User: The target is a Fusarium NadR/Ttd14 AAA domain-containing protein, possibly just one domain: MPPNANIPNIYIIGPQSTGKTTLIHKIQDDLQHWLAGTSIESPSIISEVARTLILEAQAVAEKEALQTSSWFISDRSGFDPLVYAKRYVSPQGVQDLQQLPAWIDVKDRMENALIVVCEAGTPWLMDDGVRLMPGSHDEWMAVFDDFFGLLDQVGFEYCIIPRTMLDLSERADFIRMKWNAKRESAVGNDNTGR

The starting minibinder is: NQLAGKGRKVQLAFLAFVLYVLDLIDDTDEALASGSMSSSSASSLKRFLYLAIEEAQDEVLASKSDEEAEKLIEKARKEVEKEVEKQ

In silico complex, binder last:
């Protein structure tokens, strides 16, 4: 059991083409600054390329990350497949996924983590591809709506990086601030006085 | 575009294919942002990737058996892999 069990994991989720992986690379570059003056060790990074988004594979990756690190930052999550199952598979497919033991496992970890949703509609990463396929923009925004609908249905707390926040450093700093606030709230619950 | 009539293994296999293609779309955006891919190449590849999902879904929906559907999904994945390697 890691001695830093109150360090929240970070899930960066949301539709395709919202700059999630680029953001994780920026956070990796900034980690020395994030952790300066703390005893917190670097996280494991669960990358989109290294893991399938199938629920069982994600659950295994998270457990393996926590065997070697006290916390992780994940590109996507075990929640993301539910959104795409709703859109491309069936409503029953969504229910079937939620009954898997891997979902129960991932859900428990996500309930205690910082969940960051990247809003669709950012112009610099996706608009050129979207403009060449007009229906793709509408689908992209509909995927984003489905993310919110399912997040609310499951009952997760989350924060949103708005599509107007284009600067990579600003996006990373936003996450750092939310992460620090969540971590400090957990530590504050352990304080003996006010 | 529902696959409700297909078995669970087919539904999960198709979901895995969709997620794989979405990862490639993200990779294409990263390549564009880093300058390692031109705007026209990135747009062309993303168009191919979105059409690959749509075409695979249509073929799976029209298939006569779950075994046929699984083979169609595997074929679609290999076609996507081949196209990405050209880039």
């Amino acid at each position: 059991m890691p001695p830093n069990a109150n360090i929240p994991n970070i899930y960066i989720i949301g539709p395709q083409s919202t700059g999630k992986t680029t953001l994780i690379h920026k956070i990796q570059d900034d980690l020395q600054h994030w952790l300066a003056g703390t005893s917190i060790e670097s996280p494991s990074i669960i990358s989109e390329v290294a893991r399938t988004l199938i629920l069982e594979a994600q659950a295994v990756a998270e457990k393996e990350a926590l065997q070697t690190s006290s916390w992780f930052i994940s590109d996507r999550s075990g929640f993301d497949p539910l959104v795409y199952a709703k859109r491309y598979v069936s409503p029953q497919g969504v229910q079937d996924l939620q009954q898997l033991p891997a979902w129960i496992d991932v859900k428990d970890r996500m309930e205690n983590a910082l969940i960051v949703v990247c809003e669709a509609g950012t112009p610099w990463l996706m608009d050129d591809g979207v403009r060449l396929m007009p229906g793709s923009h509408d689908e992209w925004m509909a995927v984003f709506d489905d993310f919110f609908g399912l997040l609310d249905q499951v009952g997760f707390e989350y924060c949103i990086i708005p599509r107007t926040m284009l600067d990579l450093s600003e996006r990373a700093d936003f996450i750092r601030m939310k992460w620090n606030a969540k971590r400090e709230s957990a530590v504050g619950n352990d304080n003996t006085g006010r | 575009n529902q696959l409700a009539g297909k078995g669970r293994k087919v539904q999960l296999a198709f979901l895995a294919f969709v997620l794989y293609v979405l990862d490639l779309i993200d990779d294409t955006d990263e390549a564009l942002a880093s300058g390692s891919m031109s705007s026209s190449s990135a747009s062309s590849l993303k168009r191919f990737l979105y059409l690959a999902i749509e075409e695979a879904q249509d073929e799976v929906l029209a298939s006569k058996s779950d075994e046929e559907a699984e083979k169609l999904i595997e074929k679609a994945r290999k076609e996507v892999e081949k196209e990405v390697e050209k880039q």

Where does it sit?

Expert: Its first helix runs from the target's Tyr84, Tyr88 and Val89 to a polar patch around Gln16, Lys20 and Arg76. All structures and binding outcomes here are computed, not measured.

User: What about changing the binder's leucine 19 to isoleucine, glutamate 30 to alanine and arginine 77 to phenylalanine?

Expert: Predicted binding is about the same, so the starting design remains the template. Ile19 trades the target's Tyr84 for Ile54, Ala30 loses a hydrogen bond to its Thr22, and Phe77 reaches its Arg51. Gains and losses may cancel.

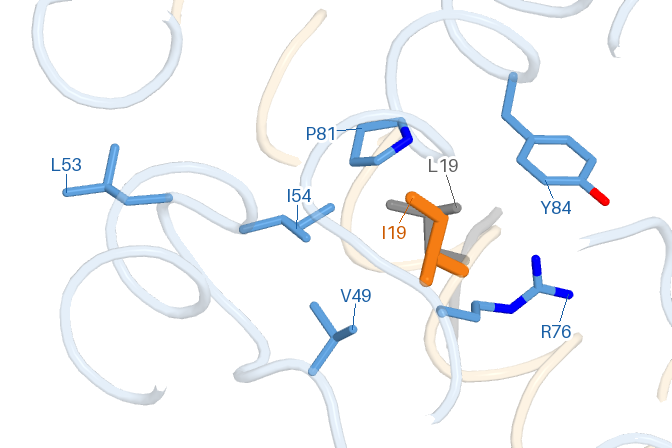
Leucine 19 to isoleucine near the target's Ile54 and Tyr84, with the old side chain gray, the new orange and target residues blue. Dashes in these pictures mark polar contacts in a single prediction; the text follows the consensus of the predictions, so the two can differ.

User: Leucine 12 to arginine, leucine 19 to lysine and aspartate 23 to asparagine?

Expert: This is a far poorer predicted binder, with no reliable pose. Leu19 normally rests against the target's Pro81 and Tyr84, where a charge is plausibly costly, though no change is isolated.

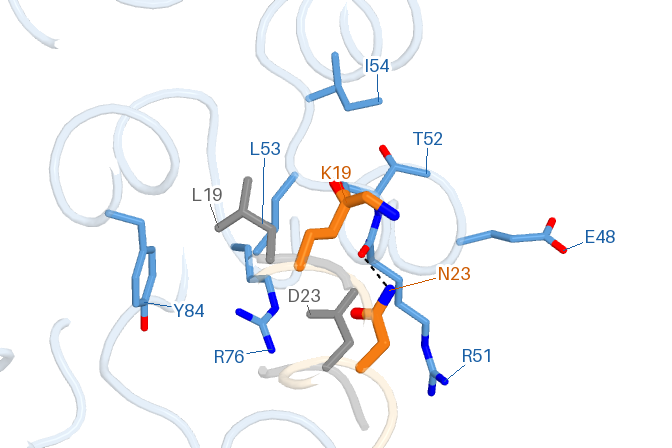
Leucine 19 to lysine and aspartate 23 to asparagine near the target's Glu48 and Tyr84.

User: Glutamate 30 to alanine and arginine 77 to phenylalanine, now with glutamate 54 to lysine?

Expert: The combination is computed to be favorable and becomes the template. Ala30 still touches the target's Thr21, Phe77 meets its Arg51, and binder Asp23 pairs with its Arg76. The first mutant shares these features, so adding Lys54 or keeping Leu19 may matter. Position 54 makes no steady contact with either side chain.

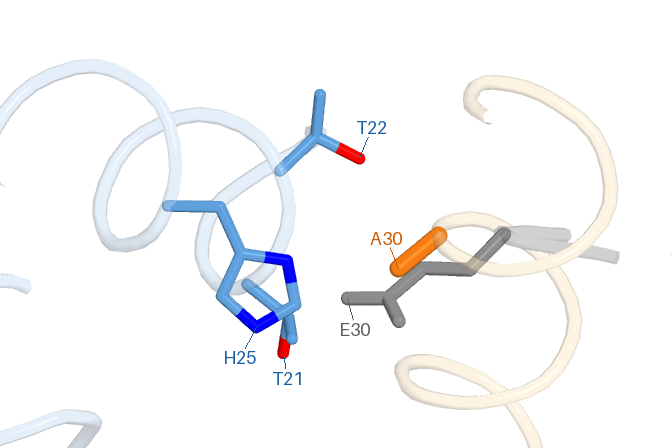
Glutamate 30 to alanine near the target's Thr21, Thr22 and His25.

User: Glutamine 2 to leucine and leucine 22 to glutamine?

Expert: The result is a poorer predicted binder. Leu2 gives up a hydrogen bond to the target's Lys86 backbone. Gln22 still touches the target's Gln16 and Tyr84, but an amide may suit that aromatic ring less than leucine does.

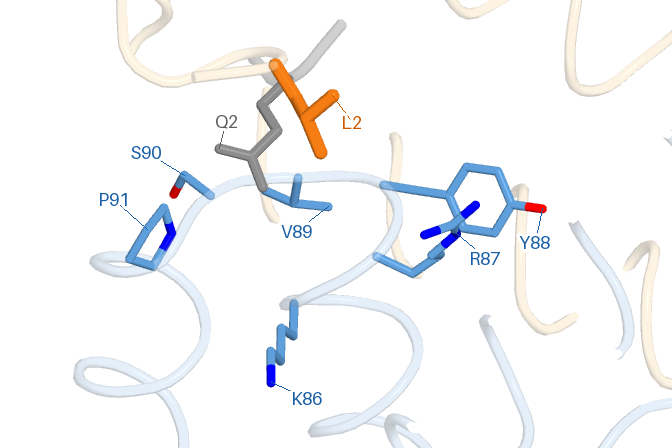
Glutamine 2 to leucine near the target's Lys86, Tyr88 and Val89.

User: Alanine 33 to valine and lysine 78 to aspartate?

Expert: Predicted binding barely moves, and the template stays. Val33 only grazes the target's Thr22 and Trp124. Asp78 gains a salt bridge with its Arg51, without evident benefit.

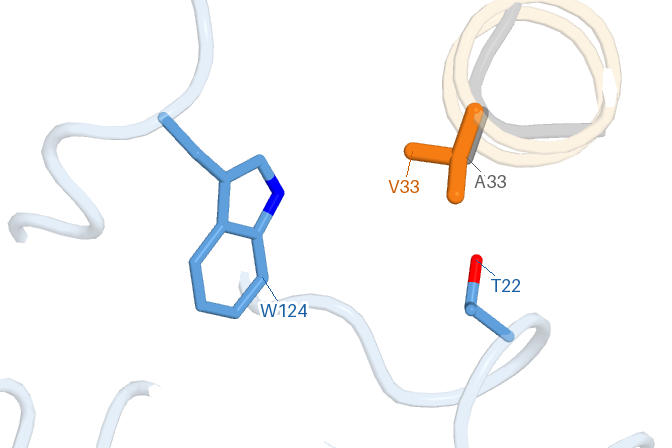
Alanine 33 to valine near the target's Thr22 and Trp124.

User: Alanine 33 to leucine and leucine 51 to valine?

Expert: These are computed to be roughly neutral and are not kept. The longer Leu33 reaches the target's Trp124, while position 51 brushes its Met133 either way. Both positions seem peripheral.

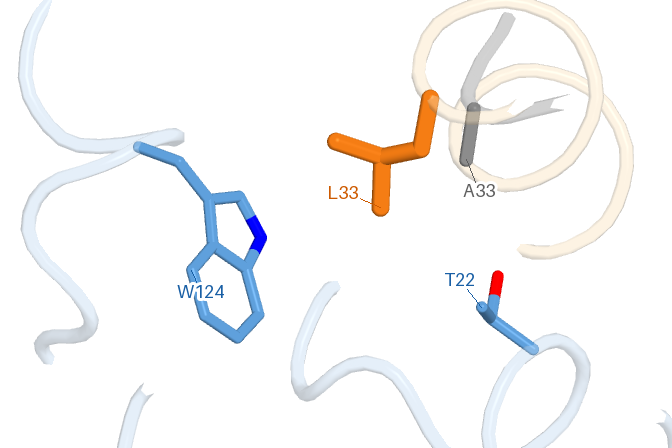
Alanine 33 to leucine near the target's Thr22 and Trp124.

User: Leucine 3 to tryptophan and leucine 15 to phenylalanine?

Expert: The pair is computed to be strongly unfavorable, leaving no dependable pose. In the template, Leu3 forms a backbone hydrogen bond with the target's Val89, and Leu15 nestles among its Ile54, Tyr84 and Ala85. Either ring may be too bulky.

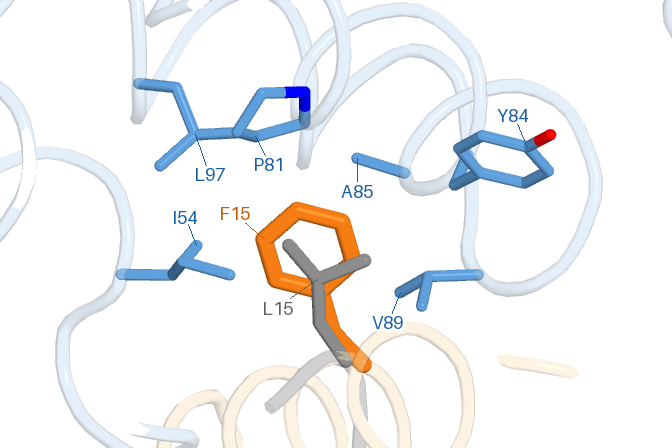
Leucine 15 to phenylalanine near the target's Ile54, Tyr84 and Ala85.

User: Leucine 22 to glutamine, serine 43 to alanine and glutamate 81 to aspartate?

Expert: This mutant is a poorer predicted binder. Ala43 loses a hydrogen bond to the target's Gly129 backbone, while Asp81 pairs with its Arg51. Gln22 keeps the same neighbors, but recurs in a weakened design, suggesting a preference for leucine.

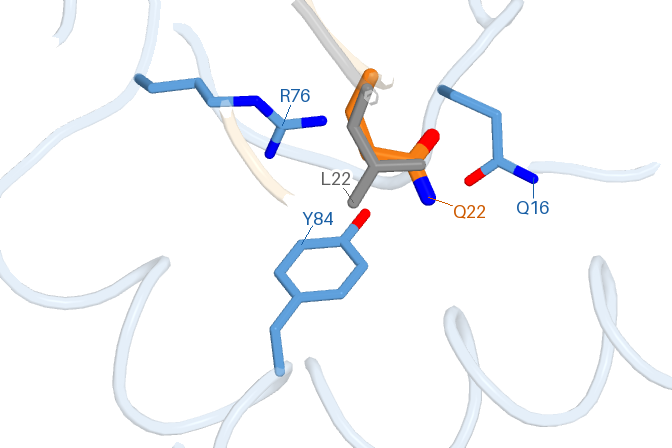
Leucine 22 to glutamine near the target's Gln16, Arg76 and Tyr84.

User: Phenylalanine 14 to valine, tyrosine 20 to tryptophan and aspartate 29 to glutamine?

Expert: Together they are computed to be very unfavorable. The smaller Val14 hardly reaches the target's Tyr88, and Gln29 loses the hydrogen bond to its Ser17. Trp20 newly contacts the target's Arg51, apparently too little to compensate.

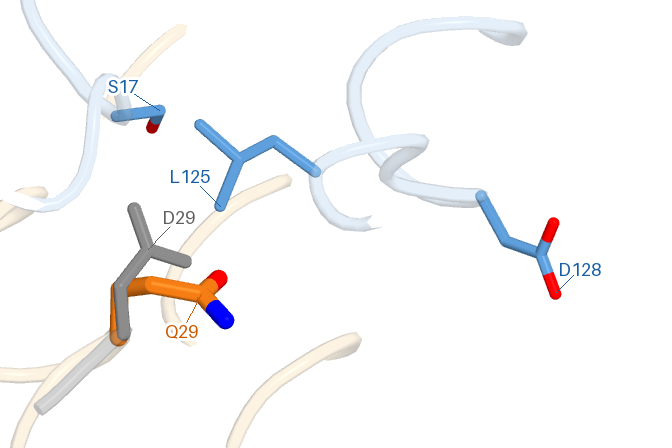
Aspartate 29 to glutamine near the target's Ser17, Leu125 and Asp128.

User: Leucine 15 to glutamate, leucine 22 to histidine and serine 43 to threonine?

Expert: That gives a much poorer predicted binder. Glu15 puts a charge against the target's Pro81, Tyr84, Ala85 and Val89, probably costly despite His22's new hydrogen bonds to its Gln16 and Tyr84. Thr43 no longer hydrogen-bonds to the target's Gly129, and binder Phe14 and Ile53 leave its Tyr88.

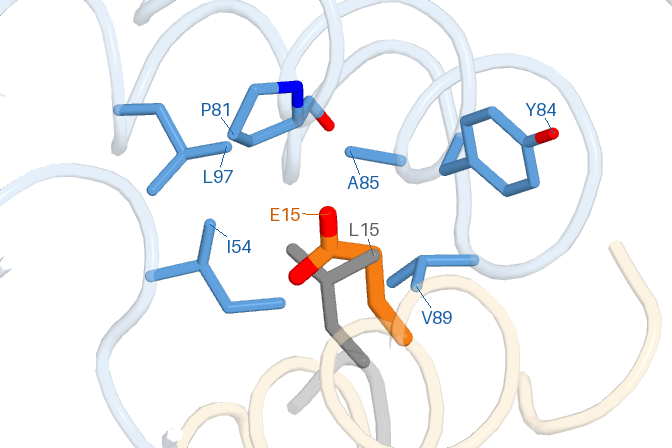
Leucine 15 to glutamate near the target's Pro81, Tyr84 and Val89.

User: Glutamine 2 to leucine with glutamate 81 to aspartate?

Expert: Predicted binding is essentially unchanged, so the template stands. Leu2 swaps its hydrogen bond for contact with the target's Tyr88, and Asp81 pairs with its Arg51. Their tolerance here points further to Gln22 in the earlier losses.

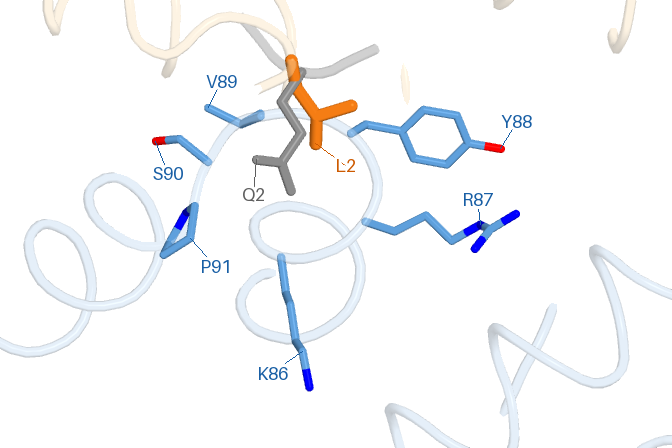
Glutamine 2 to leucine near the target's Tyr88 and Val89.

User: Leucine 3, tyrosine 20 and aspartate 26, each to arginine?

Expert: The trio is computed to be highly unfavorable, and no trustworthy pose emerges. The template's Asp26 forms salt bridges with the target's Lys20 and Arg76, so reversing its charge likely brings repulsion. The other changes may contribute.

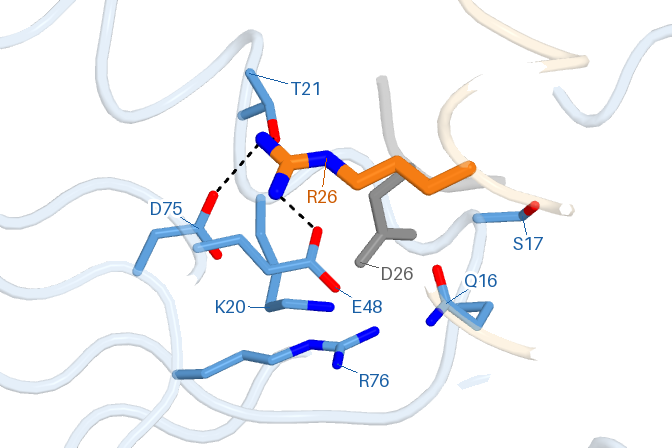
Aspartate 26 to arginine near the target's Ser17, Lys20 and Arg76.

User: Glutamine 2 to leucine, leucine 15 to lysine and tyrosine 20 to tryptophan?

Expert: This is a far poorer predicted binder, without a credible pose. Lys15 would bring a charge to the nonpolar patch around the target's Tyr84 and Ala85. Leu2 is tolerated elsewhere, but Trp20 remains a suspect too.

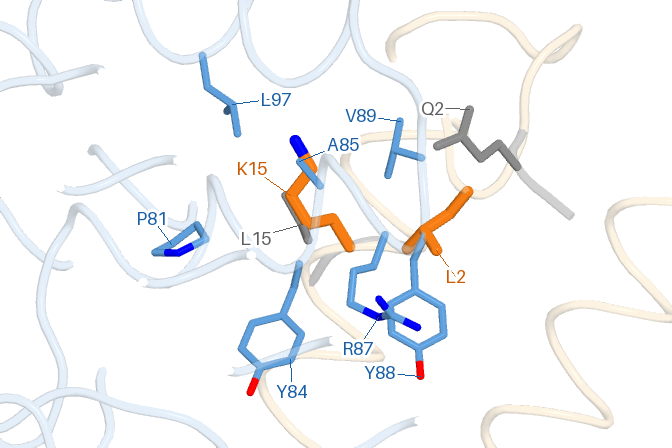
Leucine 15 to lysine and glutamine 2 to leucine, overlaid on the earlier pose near the target's Tyr84 and Tyr88.

User: Leucine 19 to phenylalanine and aspartate 29 to serine?

Expert: Computed binding is much poorer. Phe19 keeps leucine's contacts and also reaches the target's Arg76 and Asp80, perhaps crowding them. Ser29 retains the hydrogen bond to the target's Ser17 but packs less against it. The contacts alone don't explain so large a drop.

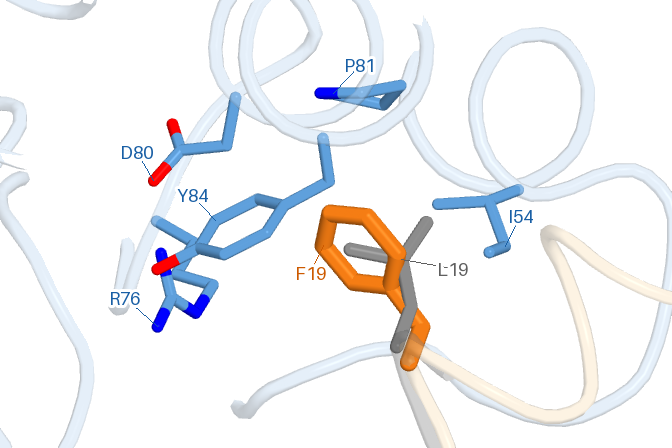
Leucine 19 to phenylalanine near the target's Arg76, Asp80 and Tyr84.

User: Aspartate 27 to lysine and serine 39 to leucine?

Expert: This mutant is a better predicted binder and becomes the template. Asp27 lies near the target's Glu48, so lysine plausibly relieves repulsion, though it only skims the target's Ser47. Position 39 makes no steady contact before or after. Binder Asp23 trades its salt bridge with the target's Arg76 for contact with Val49. Neither change is tested alone.

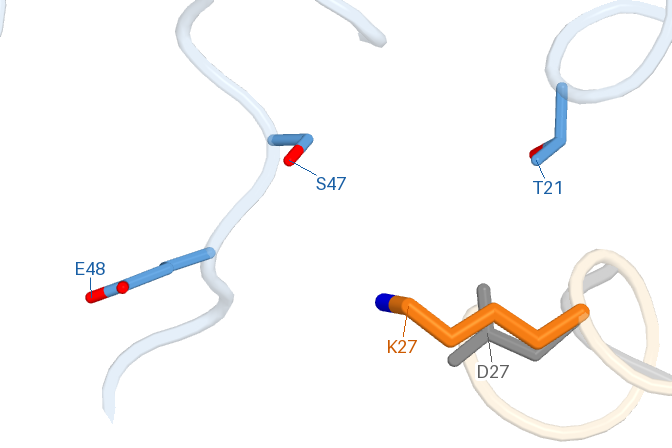
Aspartate 27 to lysine near the target's Thr21, Ser47 and Glu48.

User: Which design is best overall?

Expert: The best predicted binder carries Lys27, Ala30, Leu39, Lys54 and Phe77: NQLAGKGRKVQLAFLAFVLYVLDLIDKTDAALASGSMSLSSASSLKRFLYLAIKEAQDEVLASKSDEEAEKLIEKAFKEVEKEVEKQ

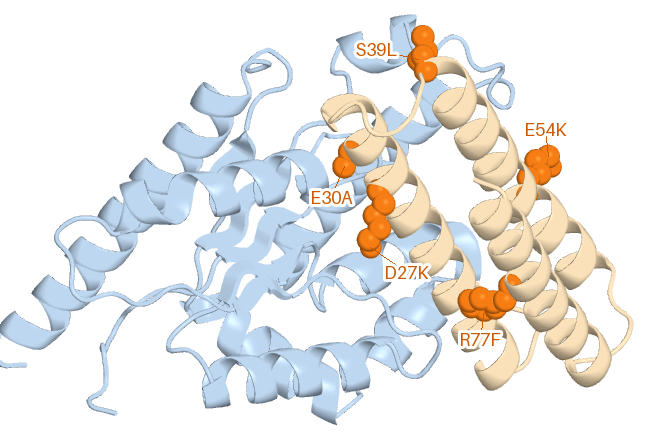
The final complex, with the target pale blue, the binder pale orange and side chains differing from the start as orange spheres.

User: What does this target want from a binder?

Expert: The predictions favor medium-sized aliphatic side chains at binder positions 15, 19 and 22, around the target's Tyr84, and an aromatic Phe14 against its Tyr88. They favor Asp26 facing the target's Lys20 and Arg76, Asp29 beside its Ser17, and possibly no acid at position 27, near its Glu48.

Mutants with charges or large rings at 15 or 19, polar residues at 22, or arginine at 26 all have poorer predicted binding, so these are best avoided, although each comes with other changes. Extra contacts with the target's Trp124 or salt bridges to its Arg51 bring no clear computed gain.